Q: The target is a DUF2283 domain-containing protein from the Patescibacteria group, possibly just one domain of it: MGKQTFHLKYDPDTDILNVSFGRARKSVSVEQEPEVFVRIDTENQEIAGFTVLGFKNSFLTRKQELTFTP
The starting binder is an antibody Fv: VH: QVQLQESGPGLVKPSETLSLTCTVSGGSSSVSLASWIRQPPGKGLEWIGYIVAALKTFYNPSLKSRVTISVDTSKKQFSLKLSSVTAADTAVYYCARLLPTQYGGTPYIWGQGTMVTVSS VL: QSALTQPASVSGSPGQSITISCTGTSSNIGGGDYVSWYQQHPGKAPKFMIYDVDIRPSGVSNRFSGSKSGNTASLTISGLQAEDEADYYCSSYTGDYTIAFGGGTKLTVL

Co-folded model of the target and the binder:
């Protein structure tokens, strides 16, 4: 079992939150819900990360919750 | 499948305001990460600007003083206004939906384009 | 005038491989992985071919591949076919929340 690292990058100018799991890897983006994109590793189909648009001004304001099933 | 369609006048007089609307149909995607791009006849693509869900707009510096991009979420539309036009603004105008990046997005779904001619 | 430099034209014969270059700086292509490629046939809107340097969207032939080294990104087309004759544009994030397109490359299939 390998160690897991999380990388959170929030850009207040665009209000975009990016979360990445582990090291950089090739992935495709799928819009899971409006303004929420999931990145999926092209080799093993694991979730590589996710992106939230309008994190401060929409997601947090609406008290939203994200659930991902690997 | 998400589709984009540009609409608006094809002819605009010099010094007036070019106004275009992009209507998003199909799929369940929001209209909040979107862009306008233009292409003068026989020339390459020029990015105009983009908008992110929280009303954050980013414009090409060469156009920033004349451009406004806005969104009407209820109508699934986003719009371009470009003021004080000249013949140099004659181009095919595309709307596009973006895949998000760390700092904005990459155009991945394009409208068919609409030709706008600026002439007396 | 564009921030990303592409050759004006390239050509190849059916069945060959060709490469189209897109050169920028350390502040755009060299500084990140947000390089994309678009194919445009005459009178048509650009088609999304490659993103994030080397990812193919669904429905794009595996004959198209992307790569990057330093400040130069490349689009390679293998098994060249007549339908590949088109204009090709690269695009990259340029810093300061801006996007640039290359000047375009006309591919001719001889």
């Amino acid at each position: 079992m390998g160690k897991q690292t999380f990388h959170l990058k929030y850009d207040p100018d665009t209000d975009i939150l990016n979360v990445s799991f582990g090291r950089a890897r090739k992935s495709v983006s799928v819009e899971q819900e409006p303004e929420v994109f999931v990145r999926i590793d092209t080799e093993n189909q694991e979730i590589a990360g996710f992106t939230v648009l309008g994190f401060k001004n929409s997601f947090l304001t609406r008290k939203q919750e994200l659930t991902f099933t690997p | 499948q998400v589709q984009l369609q540009e609409s608006g006048p094809g002819l605009v007089k010099p010094s007036e305001t070019l106004s275009l609307t992009c209507t998003v149909s199909g799929g369940s995607s929001s209209v909040s990460l979107a862009s306008w791009i233009r292409q003068p006849p026989g020339k390459g693509l020029e990015w105009i600007g983009y908008i992110v869900a929280a009303l954050k707009t980013f414009y090409n510096p060469s156009l920033k003083s004349r451009v406004t991009i806005s969104v009407d979420t209820s109508k699934k539309q986003f719009s371009l206004k470009l003021s004080s036009v000249t013949a140099a603004d004659t181009a095919v105008y595309y709307c596009a939906r973006l895949l998000p990046t760390q700092y904005g997005g990459t155009p991945y779904i394009w409208g068919q384009g609409t030709m706008v001619t600026v002439s007396s | 005038q564009s921030a990303l430099t592409q050759p004006a034209s390239v050509s190849g014969s059916p069945g060959q491989s060709i490469t189209i270059s897109c050169t920028g700086t350390s502040s755009n292509i060299g500084g990140g992985d947000y390089v994309s490629w678009y194919q445009q046939h005459p009178g048509k809107a650009p088609k999304f071919m490659i993103y994030d340097v080397d990812i193919r969207p669904s429905g794009v032939s595996n004959r198209f591949s992307g790569s990057k080294s330093g400040n130069t990104a490349s689009l390679t087309i293998s098994g060249l076919q007549a339908e590949d004759e088109a204009d090709y544009y690269c695009s990259s994030y340029t810093g300061d929340y801006t996007i640039a397109f290359g000047g375009g490359t006309k591919l001719t299939v001889l």
Where does it sit?

A: Across the target's strands and adjoining loops, from acidic D11 and D13 to hydrophobic I16, F37 and L53 and charged K26, E31 and E35. Target residues have no prefix, while H: and L: mark the antibody's heavy and light chains, each numbered sequentially. All structures and binding effects here are computed, not measured.

Q: Is predicted binding weaker or stronger with H:V52T, H:Q102E and H:Y103D?

A: Stronger, making this the best design so far. In CDR-H2, valine lay against I16; threonine rests on T14 and hydrogen-bonds to the D13 backbone. In CDR-H3, H:E102 gives up glutamine's hydrogen bond to N18, and H:D103 skims K9 instead of D11 and T14. Acids may suit the neighborhood of that lysine, but no mutation can be credited individually.

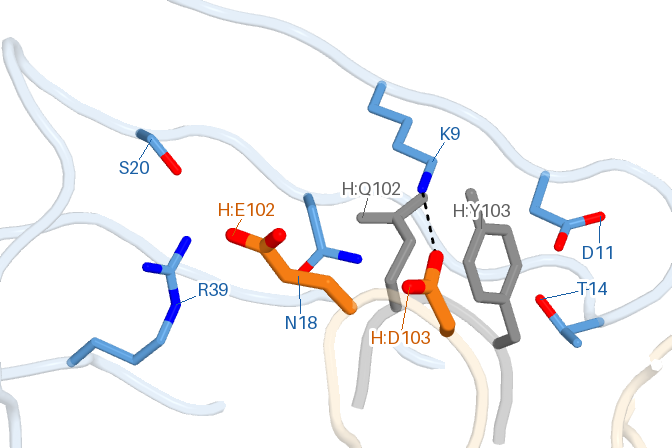
H:Q102E and H:Y103D near K9, N18 and R39, with old side chains gray, new ones orange and target residues blue. Throughout, dashed lines are the polar contacts of just the one model drawn; only those that persist from model to model count as bonds in the text.

Q: What is the predicted verdict on H:L99V with L:Y51K?

A: Very detrimental. H:L99 lay against F37, and framework residue L:Y51 hydrogen-bonded to the S29 backbone. The variant cannot be placed reliably on the target. Shortening the leucine or replacing the tyrosine with a flexible charge could each be responsible.

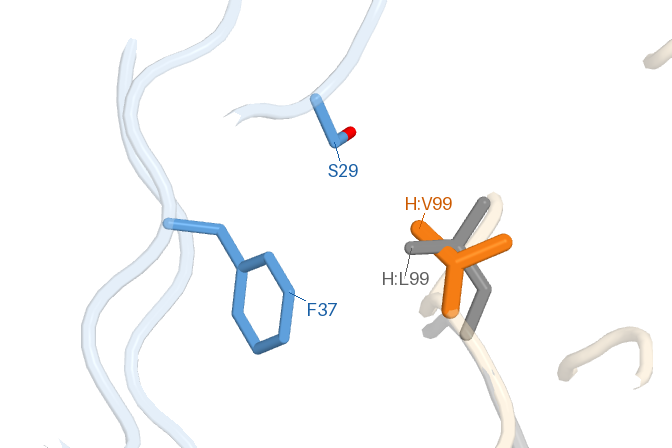
H:L99V beside S29 and F37.

Q: Would a variant with H:R97K, L:Y51I and L:Y97W be expected to bind better or worse than the best design so far?

A: Much worse. The salt bridge from H:97 shifts from E31 to E35, and L:I51 loses the hydrogen bond to S29. In CDR-L3, tryptophan keeps tyrosine's contact with T14 but not its hydrogen bond to D11. Keeping a charge or an aromatic ring apparently does not preserve these particular pairings.

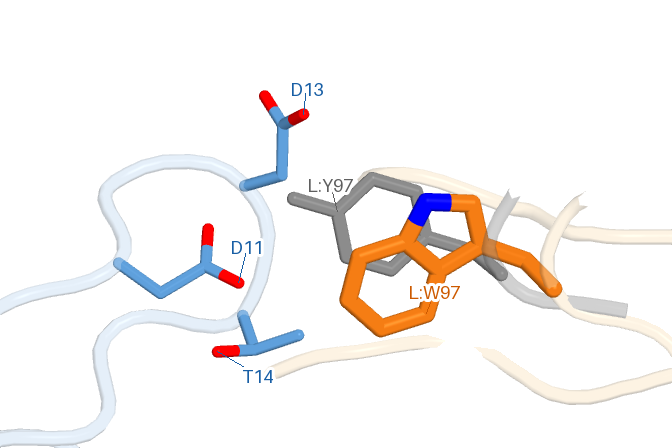
L:Y97W beside D11, D13 and T14.

Q: If the best design so far acquires L:G32Y, which way does predicted binding move?

A: Upward, and the mutation is kept. Neither residue at this CDR-L1 position makes lasting contact with the target, though H:L33 now settles against I16. Replacing glycine might restrict the loop's shape, but any such benefit is indirect.

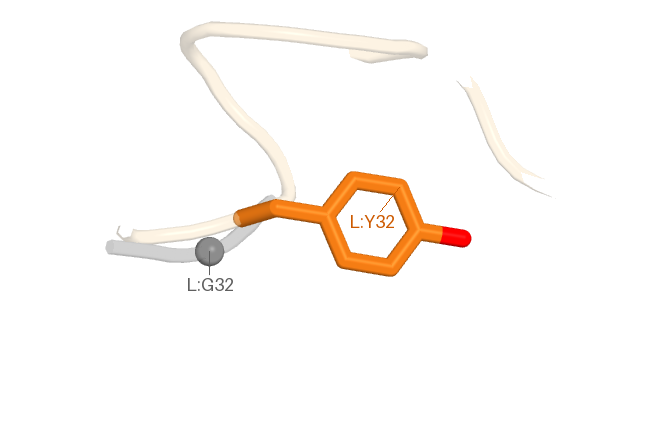
L:G32Y, with no target residue close enough to draw.

Q: Weaker or stronger with H:R97H and H:P100Y?

A: Predicted to be far weaker, with no dependable binding geometry. H:R97 formed a salt bridge with E31, and H:P100 nestled against F37, T51 and L53. Histidine is shorter than arginine and mostly uncharged, while tyrosine may overfill the space that compact proline occupies.

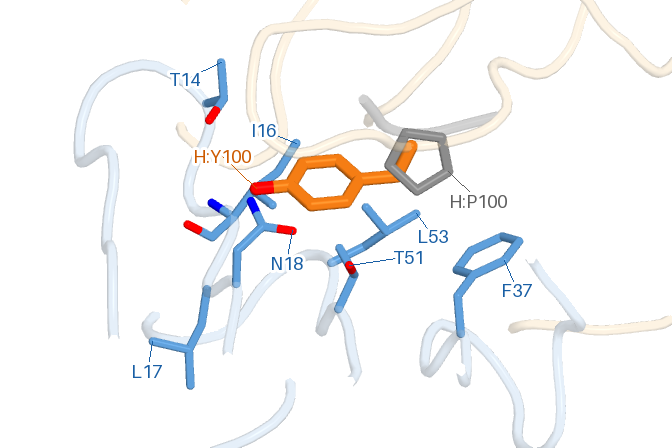
H:P100Y laid onto the earlier design's pose, near F37, T51 and L53.

Q: The verdict on H:F58Y?

A: Detrimental, by prediction. This CDR-H2 phenylalanine only grazes D13 and T14. Tyrosine grazes just D13, and H:L33 loses contact with I16. The added hydroxyl finds no hydrogen bond on the target and may disturb nearby packing.

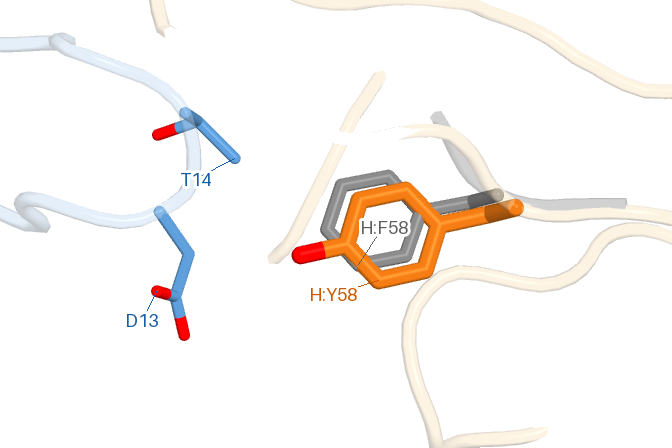
H:F58Y beside D13 and T14.

Q: Should H:A53S bind better or worse than the best design so far?

A: About the same in the prediction, so alanine stays. Serine replaces alanine's packing against D15 with a hydrogen bond, and the backbone bond to N57 persists. The new bond may merely repay the cost of taking polar groups out of water.

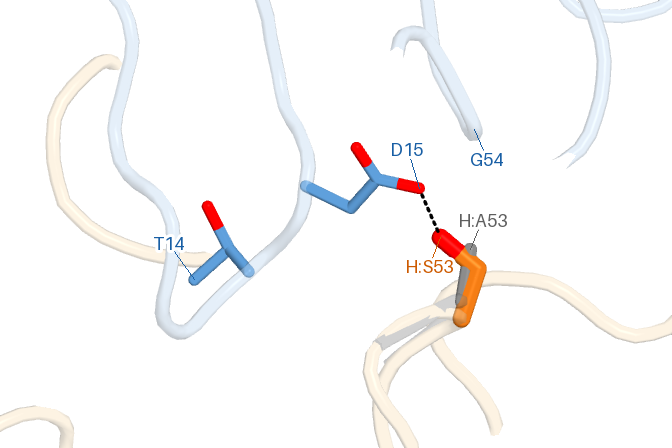
H:A53S near T14, D15 and G54.

Q: Suppose the design acquires H:F58T. Where does binding go?

A: Sharply downward, most likely, and the predicted placement becomes uncertain. Phenylalanine's faint contacts with D13 and T14 do not explain so large an effect. Since tyrosine costs less, the ring may support the antibody's own structure.

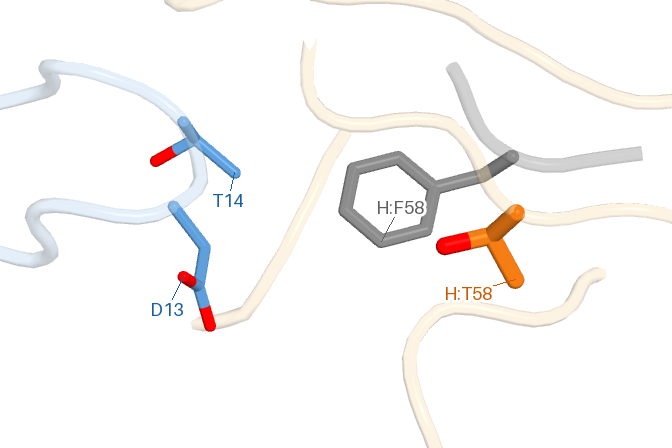
H:F58T beside D13 and T14.

Q: Weaker or stronger with H:T52I?

A: Much weaker in the prediction, with no trustworthy arrangement of the complex. Threonine rested on T14 and hydrogen-bonded to the D13 backbone, which isoleucine's side chain cannot do. The starting valine also lacked a hydroxyl yet had a defined position, so extra bulk may contribute.

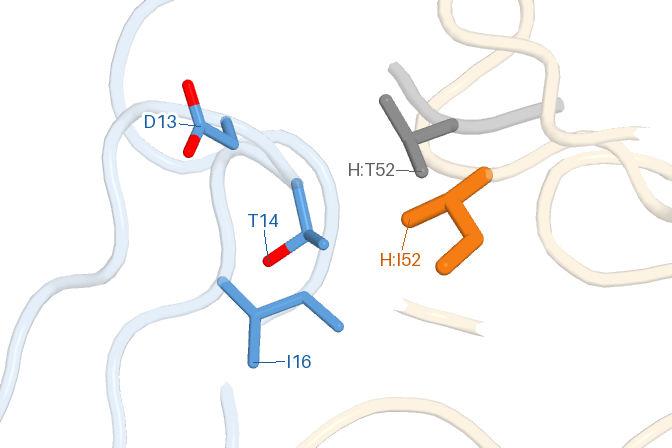
H:T52I near D13, T14 and I16.

Q: What is the verdict on L:T94S?

A: Predicted neutral, and it is not kept. Neither residue at this CDR-L3 position holds on to the target, so removing a methyl group plausibly changes little.

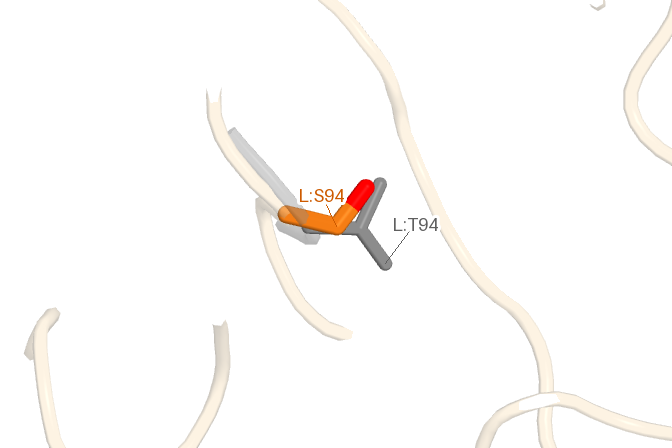
L:T94S, with no target residue within drawing range.

Q: Would H:G105K be expected to bind better or worse?

A: Better, and it becomes the best design so far. Glycine made no lasting contact, whereas lysine reaches from CDR-H3 to lie against T14. H:E102 now hydrogen-bonds to S20, bonds through its backbone to N18, and rests against R39, although H:A53 loses its packing with D15. The lysine forms no salt bridge with the target, so the gain may come from repositioning the loop.

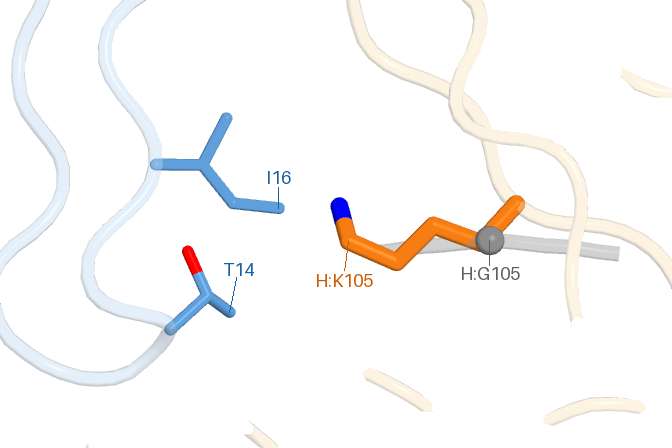
H:G105K near T14 and I16.

Q: If that design acquires H:T52V and H:L99Y, which way does binding move?

A: Steeply downward, the prediction says. Valine touches T14 and I16 but loses the bond to the D13 backbone. Tyrosine hydrogen-bonds to the S29 backbone but gives up leucine's contact with F37. H:S32, H:L33 and H:A53 also lose contacts with L53, I16 and N57, respectively. New contacts along CDR-H2 apparently cannot compensate.

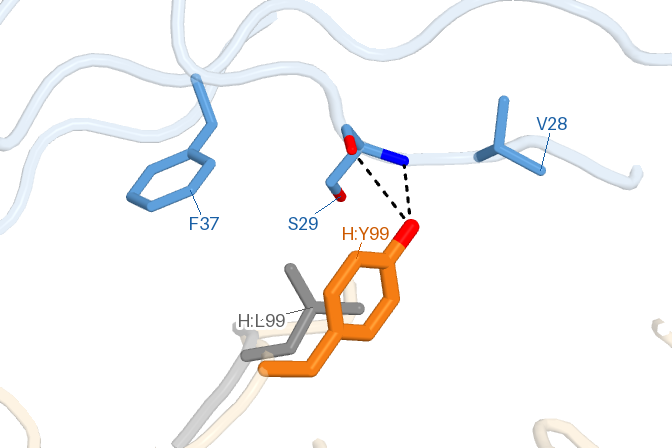
H:L99Y near V28, S29 and F37.

Q: Weaker or stronger with H:K56R and H:R97N?

A: Weaker, as modelled. H:R56 preserves lysine's packing and salt bridge with D13, but short, neutral H:N97 no longer engages E31. H:T52 also loses its bond to the D13 backbone. The missing salt bridge is a plausible cause, though the mutations are not separated.

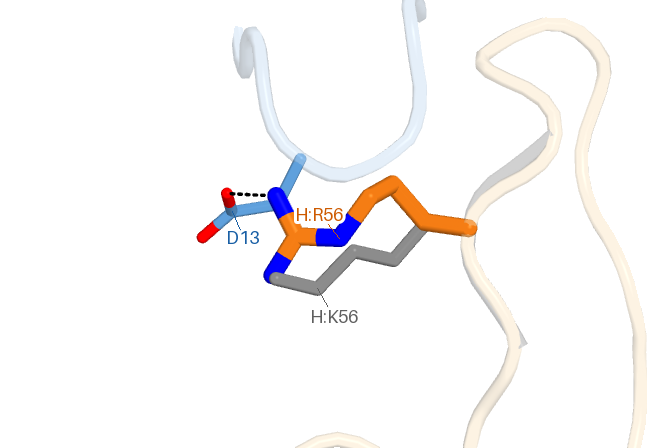
H:K56R beside D13.

Q: The verdict on L:N28D with L:Y93S?

A: Predicted beneficial, and both are carried forward. Neither position, in CDR-L1 and CDR-L3 respectively, engages the target before or after. Elsewhere, H:E102 gains a salt bridge with R39, and H:A54 meets T14 as H:K105 leaves it. The light-chain changes may adjust neighboring loops, but the contacts do not show how.

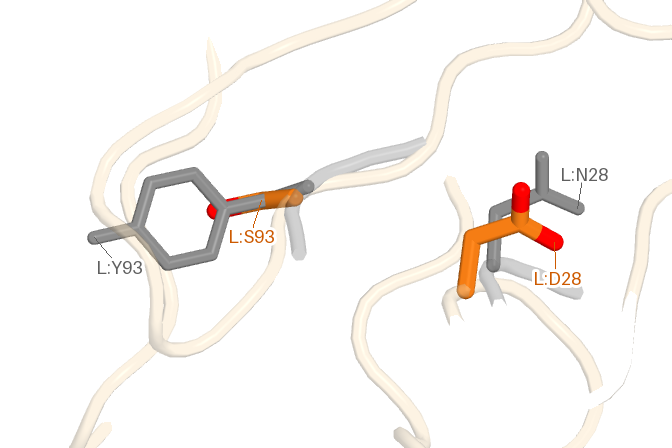
L:N28D and L:Y93S, with no target residue near enough to show.

Q: Would L:Y51E bind better or worse than the best design so far?

A: Far worse, by prediction. Glutamate only brushes V28 and S29, losing tyrosine's hydrogen bond to the S29 backbone, and H:E102 loses its backbone bond to N18 and its packing against R39. Tyrosine's rigid reach and hydroxyl seem well matched to this strand, consistent with the earlier designs containing lysine or isoleucine here.

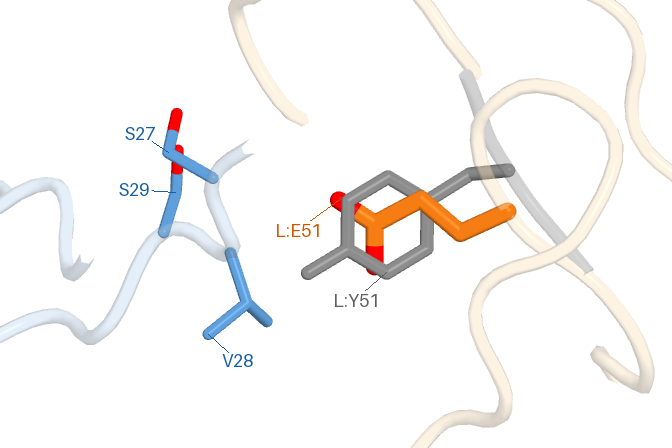
L:Y51E beside S27, V28 and S29.

Q: With H:R97D, H:T101S and H:Y108I added, where would predicted binding go?

A: A long way down, and no reliable complex emerges. H:T101 only skimmed S29, and H:Y108 skimmed E31 and F37. Aspartate replaces the arginine paired with E31, probably turning attraction into repulsion, although the other CDR-H3 mutations may contribute.

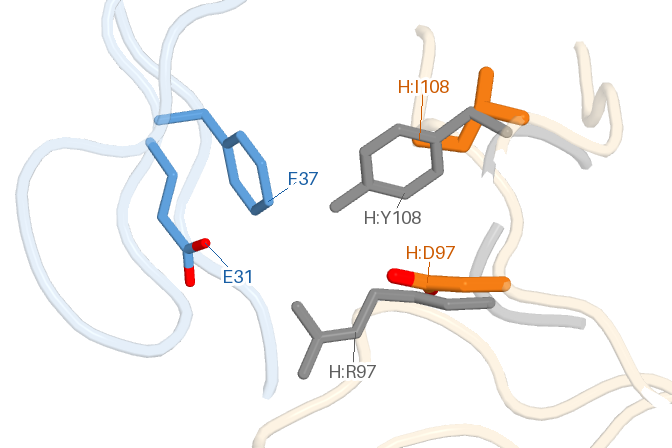
H:R97D and H:Y108I near E31 and F37.

Q: Weaker or stronger with H:S30T and H:R97Y?

A: Predicted far weaker, with the antibody's position left unresolved. In CDR-H1, H:S30 sat against E35 and hydrogen-bonded to it. Threonine retains a hydroxyl, though its methyl could crowd the contact. Tyrosine cannot reproduce arginine's salt bridge with E31, which makes it the likelier cause.

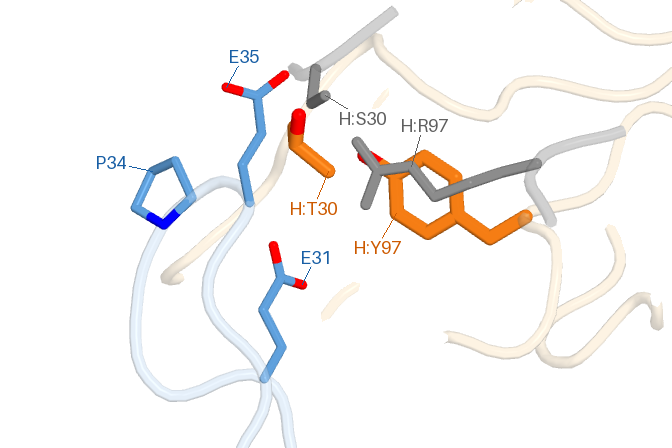
H:S30T and H:R97Y near E31, P34 and E35.

Q: What is the verdict on L:Y97F?

A: Strongly detrimental in the prediction. Tyrosine hydrogen-bonds to D11 and lies against D11 and T14, while phenylalanine merely grazes them. H:L99 also loses contact with S29, and H:E102 its packing against R39. Only a hydroxyl is removed, so its bond to D11 probably anchors the ring; tryptophan lacked that bond too.

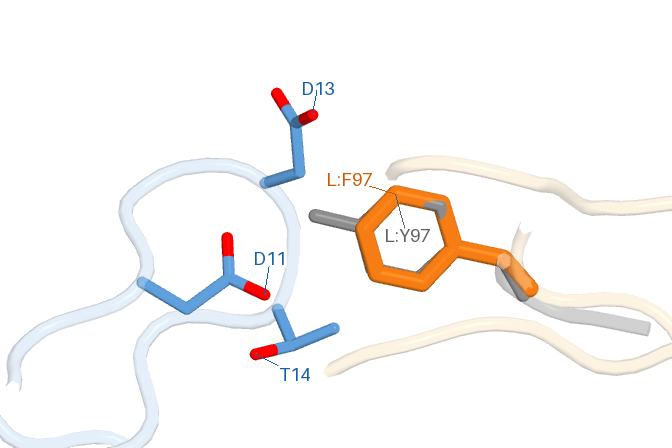
L:Y97F beside D11, D13 and T14.

Q: Which design comes out best overall?

A: The one combining H:V52T, H:Q102E, H:Y103D, H:G105K, L:N28D, L:G32Y and L:Y93S. It is predicted to bind far better than the start, with a confidently modelled interface: VH: QVQLQESGPGLVKPSETLSLTCTVSGGSSSVSLASWIRQPPGKGLEWIGYITAALKTFYNPSLKSRVTISVDTSKKQFSLKLSSVTAADTAVYYCARLLPTEDGKTPYIWGQGTMVTVSS VL: QSALTQPASVSGSPGQSITISCTGTSSDIGGYDYVSWYQQHPGKAPKFMIYDVDIRPSGVSNRFSGSKSGNTASLTISGLQAEDEADYYCSSSTGDYTIAFGGGTKLTVL

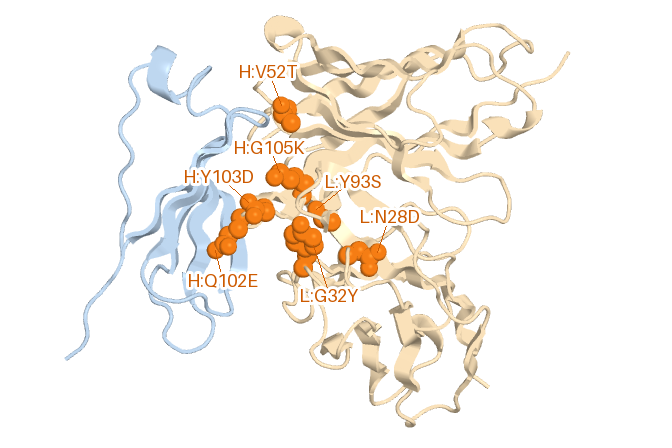
The final complex, with the target pale blue, the binder pale orange and side chains that differ from the start as orange spheres.

Q: What does this target want from a binder?

A: The predictions favor precisely placed hydroxyls: tyrosine at L:97 for D11, tyrosine at L:51 for the S29 backbone, and threonine at H:52 for the D13 backbone. Single substitutions at each are very costly.

They also favor complementary charges: H:R97 for E31, H:K56 for D13, H:E102 for R39, H:D103 for K9 and L:D54 for K26. Every design replacing H:R97 fares worse, though always alongside other mutations. Modest-sized hydrophobic residues, H:L33, H:L99 and H:P100, cover the patch formed by I16, F37, T51 and L53, while CDR-H1 serines hydrogen-bond to E31 and E35.

Away from the main contacts, the predictions favor phenylalanine at H:58, lysine at H:105 and tyrosine at L:32, probably for indirect reasons. They argue against removing the anchoring hydroxyls, losing the charge opposite E31, or resizing the residues against F37, and an extra hydrogen bond alone does not guarantee a gain.